# Changing a nanobody against a bacterial nuclear transport factor 2 family protein

Target sequence: MKLKTILTLAVLCFTLTSVTTAQQSDDHEAVRQAVLDYVEGIYEVQPDRIERSVSRELAKVGYWREKDGGTYSESRMSFEQLVEVAKNWNKKGRVDPKTALKEVVIYEIVDQTATVKLRAHWGIDYMHLAKKEGKWLIMNVLWQSPPPQDVK

Starting nanobody, numbered sequentially: QVQLVESGGGLVQAGGSLRLSCAASGFTKKIEVMAWFRRAPGKEREFVAAINLRLGSTYYADSVKGRFTISRDHAKNTVSLQMNSLRPEDTAVYYCAALKIVLPYSDLIDFVSYWGQGTRVTVSA

Modelled complex:
Amino acid sequence: MKLKTILTLAVLCFTLTSVTTAQQSDDHEAVRQAVLDYVEGIYEVQPDRIERSVSRELAKVGYWREKDGGTYSESRMSFEQLVEVAKNWNKKGRVDPKTALKEVVIYEIVDQTATVKLRAHWGIDYMHLAKKEGKWLIMNVLWQSPPPQDVK
Amino acid sequence: QVQLVESGGGLVQAGGSLRLSCAASGFTKKIEVMAWFRRAPGKEREFVAAINLRLGSTYYADSVKGRFTISRDHAKNTVSLQMNSLRPEDTAVYYCAALKIVLPYSDLIDFVSYWGQGTRVTVSA
Repeated sequence: MKLKTILTLAVLCFTLTSVTTAQQSDDHEAVRQAVLDYVEGIYEVQPDRIERSVSRELAKVGYWREKDGGTYSESRMSFEQLVEVAKNWNKKGRVDPKTALKEVVIYEIVDQTATVKLRAHWGIDYMHLAKKEGKWLIMNVLWQSPPPQDVK
Repeated sequence: QVQLVESGGGLVQAGGSLRLSCAASGFTKKIEVMAWFRRAPGKEREFVAAINLRLGSTYYADSVKGRFTISRDHAKNTVSLQMNSLRPEDTAVYYCAALKIVLPYSDLIDFVSYWGQGTRVTVSA
């Protein structure tokens, strides 16, 4: 285990680190793209982007208040209902897709699963994704309308 | 296929009351929300009230809150709108609506699956 052996181990370590970093970067981009397909599919009235980024077994639960700050309402939404949202929600162009909020924060990707937060026009979406047959899909969404803001 | 038939419209003096009813038939599909919309002369349809059929929760436009009450009779498959303290600005055609999806109420009009034909309410000064 002389100098040649040490150099061989260092090169192997470097190549393993490089491959892991590239895989992490590829997964990061794929997870980000799945979440962008979700939010942009709704903003841009493109339901096919929901169909390619969201699991057909979607579990989506949301809590919202209207503008008056009343009590929260609850909804549950299937994959098929989400596709209908993408077809109709912004059909009249009430929200400008070029300026609408679509902030994606990836908390963690652990090979087969990921945790993401999306901040969008309608509020905050917490998402879990899974890698299925080489594709990252949104498996569930827990969302709420924007929380109250203190005005002082 | 779902059909919605409104009744109970008419002429009433300001400060009076009316009760609208919406009879739904052919409900073999999952309707999740029933709502009332109205259209005043020369204006677009606007949201009035909604009820979540599973949870029973209700929501009202600010202009009618405290005066109007939406309710349902599950046994009769009907939804009602009790309208109290009526004002001339409440004059409109009132439409029953059924939706297959629960969304924030500002978004509902674009997701109505079935509309009734409307019932006219006129509130005289």

All structures and outcomes here were predicted computationally, not measured.

## Step 1: Arg54Tyr, Phe111His

Arg54Tyr with Phe111His ranked far worse than the starting nanobody. Arg54 in CDR2 had formed a salt bridge with target Glu74, while Phe111 in CDR3 lay against the target's helical Val85, Asn88 and Trp89. Polar histidine may suit that greasy patch poorly, but the variant could not be placed reliably, leaving the cause open.

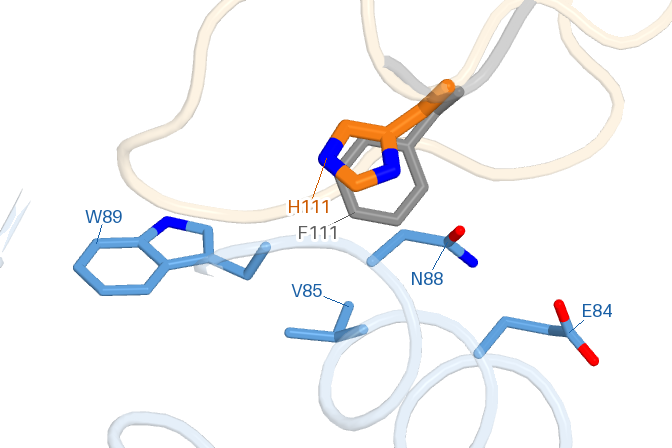
Phe111His overlaid on the earlier pose, with the old side chain gray, the new one orange, and target Val85, Asn88 and Trp89 blue. Here and below, any dashes link polar atoms that lie close in one sampled model; the text counts only contacts that most of the models share.

## Step 2: Val102Ile, Tyr105Gln

Val102Ile plus Tyr105Gln, both in CDR3, was predicted to weaken binding. Position 102 lost its hold on target Trp64 and Ser75. Position 105 gave up packing and a backbone hydrogen bond with target Glu66, and merely grazed Lys67. The nanobody shifted, and new contacts elsewhere apparently did not compensate.

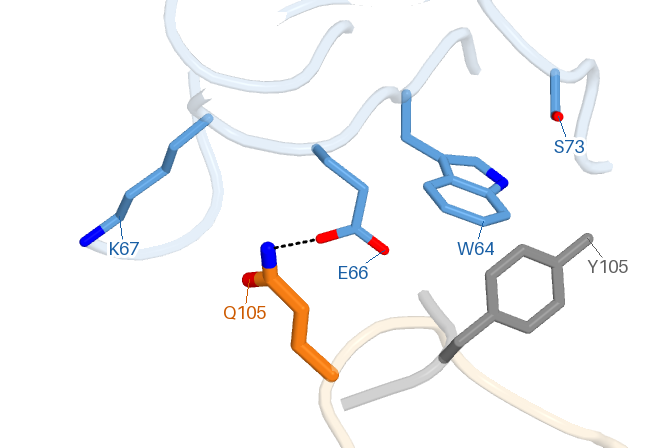
Tyr105Gln beside target Glu66 and Lys67.

## Step 3: Tyr105Thr, Asp107Tyr

Tyr105Thr and Asp107Tyr brought a large predicted gain and became part of the running best. Thr105 kept the backbone bond to target Glu66 and added a side-chain hydrogen bond to it. Asp107 had only brushed target Trp89, whereas Tyr107 rested against Trp89 and Arg94. Either the short hydroxyl side chain or the broad ring could explain the gain.

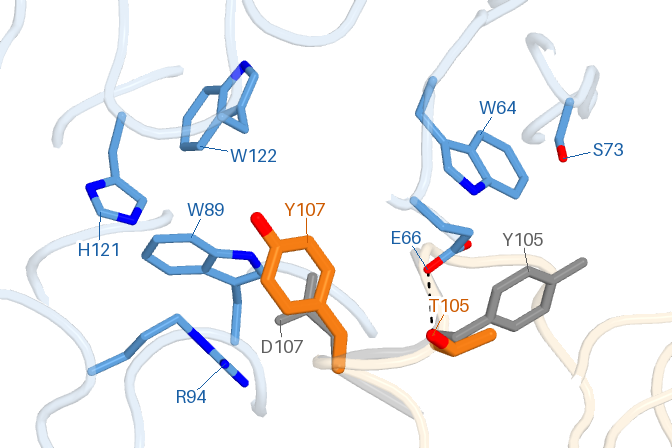
Tyr105Thr and Asp107Tyr with target Glu66, Trp89 and Arg94.

## Step 4: Leu103His, Thr105Val

Leu103His with Thr105Val ranked far worse than the running best. In CDR3, Leu103 had lightly touched target Trp64, Met77 and Val85, and histidine settled against Val85. Valine resembles threonine but lacks its hydroxyl, so the side-chain hydrogen bond to target Glu66 disappeared. That is a plausible cost, though His103 may also have contributed.

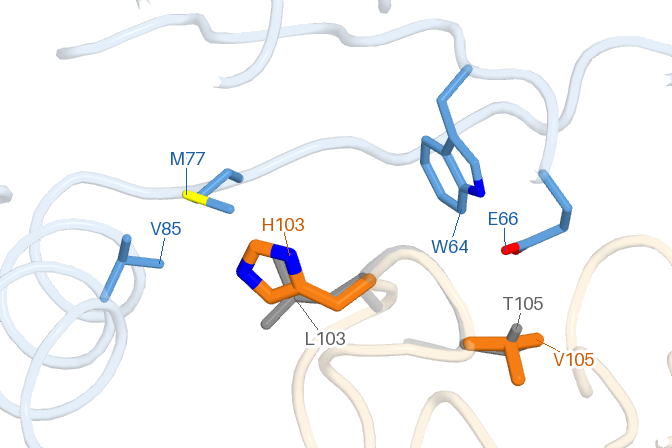
Leu103His and Thr105Val among target Trp64, Glu66, Met77 and Val85.

## Step 5: Glu32Asn, Thr105Glu

A predicted loss followed Glu32Asn and Thr105Glu. The shorter Asn32 in CDR1 lost the hydrogen bond to target Gln81. Glu105 retained the backbone bond to target Glu66 but brought a negative charge beside it, which suggests repulsion.

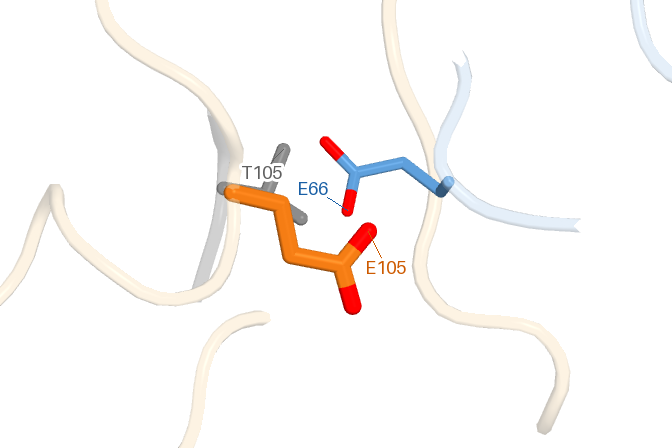
Thr105Glu next to target Glu66.

## Step 6: Pro104Ile, Asp110Gln

Pro104Ile plus Asp110Gln was predicted to weaken binding greatly. Within CDR3, Pro104 had rested on target Trp64, and Asp110 had paired with target Lys92 and Arg94 in the starting complex. The changes removed both a backbone constraint and a complementary charge, but no dependable model emerged to show which mattered.

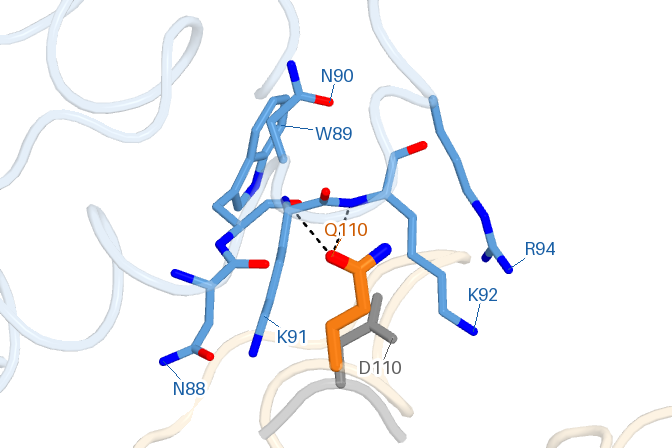
Asp110Gln near target Lys91, Lys92 and Arg94.

## Step 7: Leu103Tyr, Phe111Thr

Leu103Tyr and Phe111Thr ranked far worse. The variant's placement was uncertain, so its contacts offer no explanation. Tyrosine might crowd the space by target Met77 and Val85, and threonine may be too small and polar to cover target Trp89.

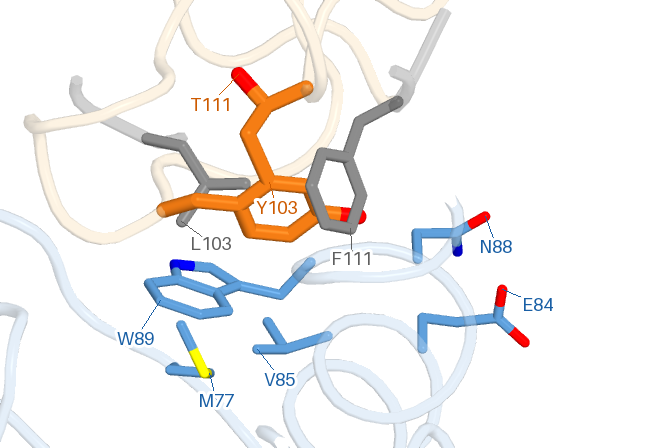
Leu103Tyr and Phe111Thr with target Met77, Val85 and Trp89.

## Step 8: Pro104Val

Pro104Val alone caused a large predicted loss. Valine contacted target Trp143 instead of Trp64, and the neighbouring Thr105 lost its hydrogen bonds to target Glu66. Proline probably shapes the loop so that Thr105 can reach its partner, something hydrophobicity alone would not do.

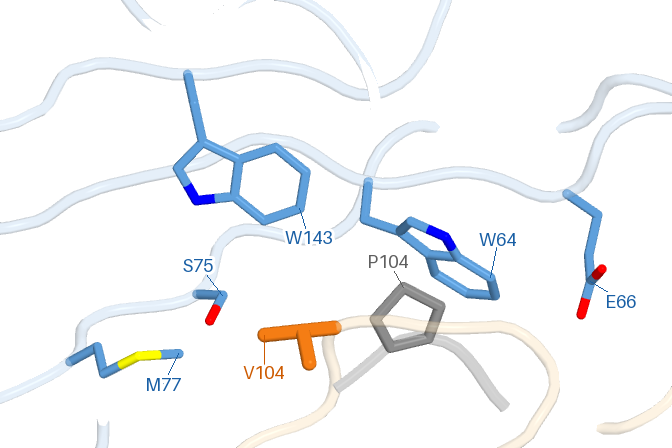
Pro104Val with target Trp64, Glu66 and Trp143.

## Step 9: Leu55Arg

Leu55Arg was predicted to strengthen binding and was carried forward. This CDR2 leucine had scarcely reached target Glu74, while the longer, positive arginine lay against it and formed a salt bridge. The nanobody's Arg54 also no longer sat close to target Arg76, so reduced repulsion may have helped.

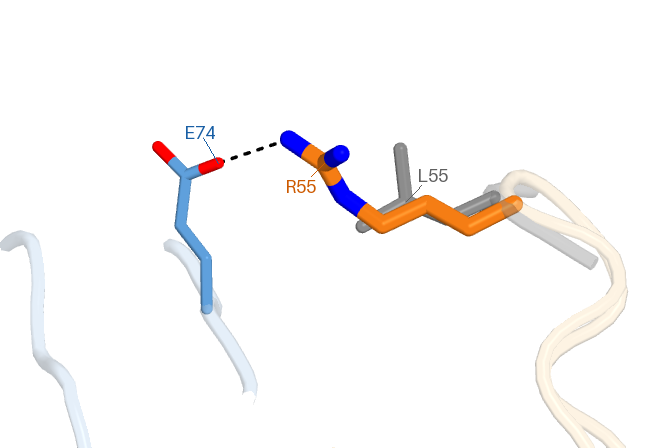
Leu55Arg beside target Glu74.

## Step 10: Ser106Arg, Phe111Leu

Ser106Arg with Phe111Leu ranked better, giving a new running best. Position 106 stayed peripheral, trading faint contact with target Arg94 for faint contact with Arg65 and Glu66. Leu111 still covered target Asn88 and Trp89 but left Val85.

The nanobody's Ile101 moved from target Met77 to Val85, and its Leu103 settled on target Met77 and Trp143. Meanwhile, Glu32 lost its bond to target Gln81, and Tyr107 came away from target Arg94. The smaller leucine may have allowed better hydrophobic packing, although neither change was tested alone.

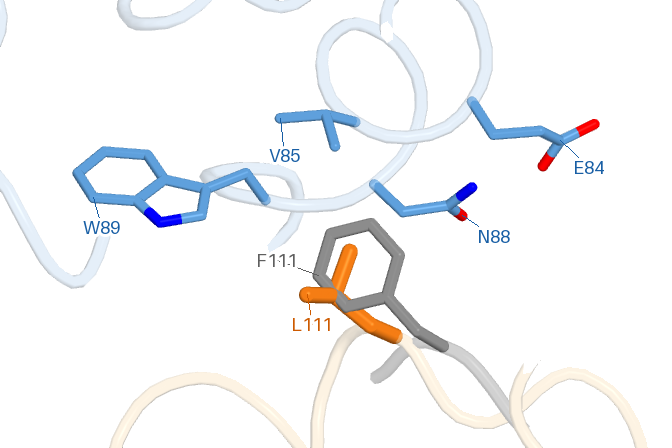
Phe111Leu with target Val85, Asn88 and Trp89.

## Step 11: Tyr59Arg, Lys100Ser

Tyr59Arg and Lys100Ser left predicted binding about the same and were not kept. In CDR2, Arg59 stayed against target Trp64, exchanging a hydrogen bond to Ser73 for a salt bridge to Glu66. In CDR3, Ser100 preserved the backbone bond to target Gln81 and added a hydrogen bond to Glu84. Thr105 lost its packing against target Glu66, so gains and losses may have cancelled.

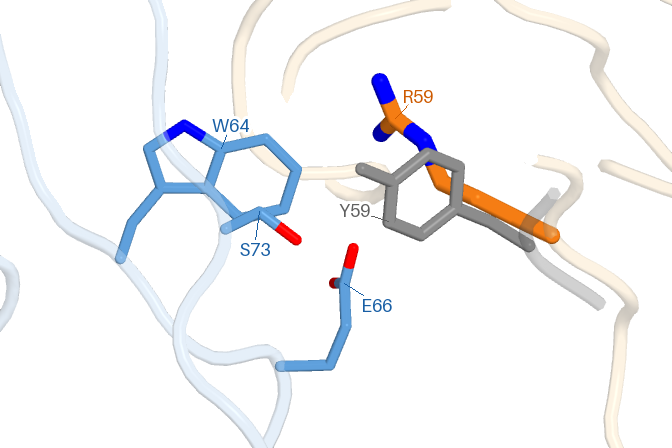
Tyr59Arg near target Trp64, Glu66 and Ser73.

## Step 12: Arg106Ile, Leu111Ile

Arg106Ile plus Leu111Ile ranked about level with the running best, which stood. Ile106 made no lasting contact, suggesting that arginine's charge had mattered little. Ile111 held target Asn88 but lost Trp89. Elsewhere, Leu103 left target Trp143, while Tyr107 reached target Trp122, perhaps compensating.

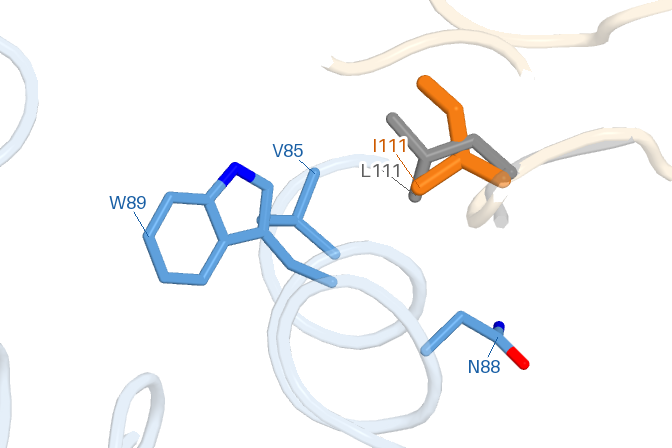
Leu111Ile beside target Val85, Asn88 and Trp89.

## Step 13: Arg55Asn, Val102Thr

Arg55Asn and Val102Thr made no clear predicted difference and were left behind. The salt bridge to target Glu74 vanished, and position 102 lost its packing and backbone bond with target Ser75. Glu32 regained its bond to target Gln81, but the contacts do not fully explain this tolerance.

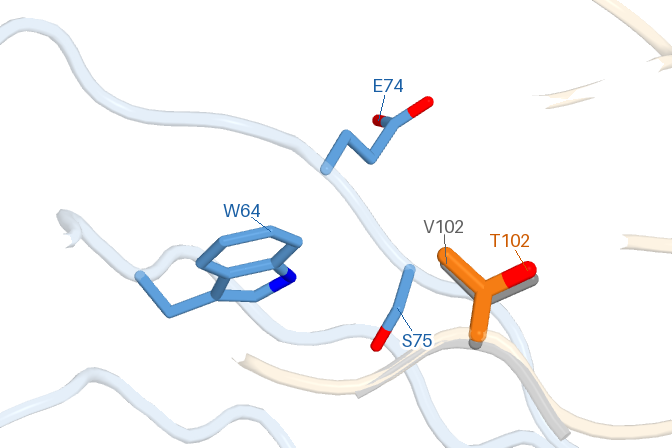
Val102Thr with target Trp64, Glu74 and Ser75.

## Step 14: Arg106Trp, Asp110Ser

Arg106Trp with Asp110Ser produced a large predicted loss. Asp110 had made a backbone hydrogen bond to target Lys91 and a salt bridge to Arg94. As in step 6, removing its charge coincided with an unreliable placement, though bulky tryptophan at the peripheral position 106 could also be responsible.

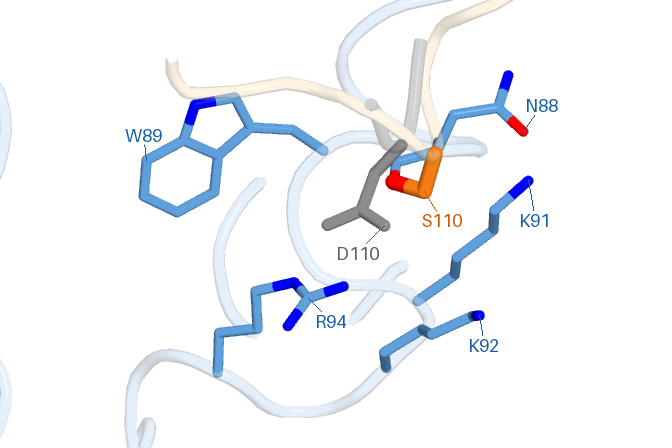
Asp110Ser overlaid on the earlier pose, near target Lys91, Lys92 and Arg94.

## Step 15: Pro104Val, Thr105His

Pro104Val plus Thr105His ranked far worse. Position 104 again moved from target Trp64 to Trp143, and position 105 abandoned target Glu66 for Trp89. The nanobody shifted, losing hydrogen bonds to target Ser73 and Ser75. Given step 8, removing proline may have been enough to cause the loss.

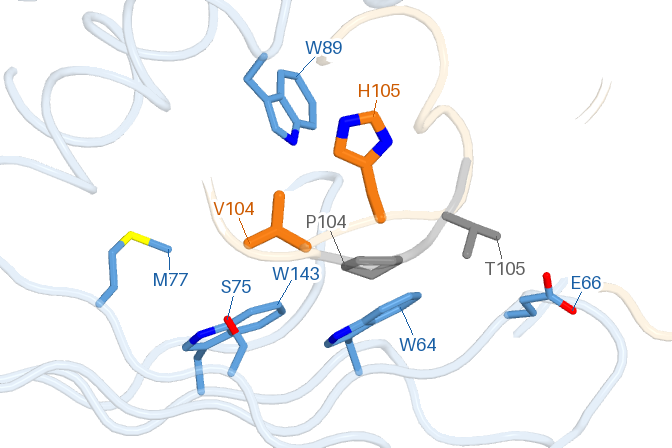
Pro104Val and Thr105His among target Trp64, Glu66, Trp89 and Trp143.

## The best design and what the target wants

The best design carried Leu55Arg, Tyr105Thr, Ser106Arg, Asp107Tyr and Phe111Leu. It ranked far better than the start, with a confidently predicted interface.

Final sequence: QVQLVESGGGLVQAGGSLRLSCAASGFTKKIEVMAWFRRAPGKEREFVAAINLRRGSTYYADSVKGRFTISRDHAKNTVSLQMNSLRPEDTAVYYCAALKIVLPTRYLIDLVSYWGQGTRVTVSA

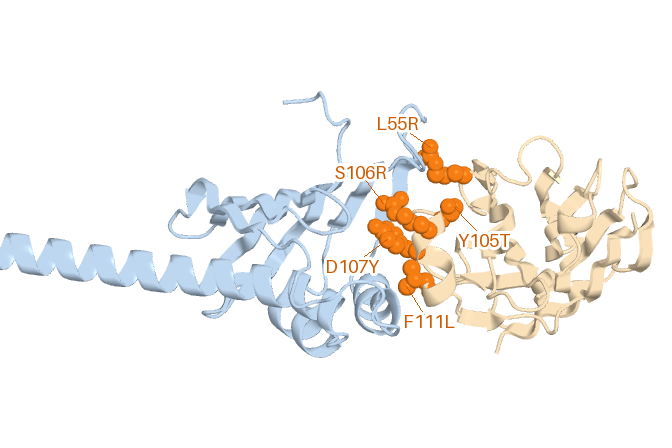
The final complex, with the target pale blue, the nanobody pale orange and the changed side chains as orange spheres.

The predictions favor an interface carried by CDR3, with proline at 104 against target Trp64 and a small hydroxyl side chain at 105 bonding to target Glu66. They favor hydrophobic residues at 101 and 103 over target Val85, Met77 and Trp143, an aromatic at 107 on target Trp89, and leucine or isoleucine at 111 by target Asn88. An acid at 110 appears to suit target Arg94. Arginine at 55, facing target Glu74, was helpful but seems replaceable.

The predictions argue most directly against replacing Pro104. Evidence from paired changes also discourages losing the hydroxyl or adding an acid at 105, neutralizing 110, and putting polar residues at 103 or 111.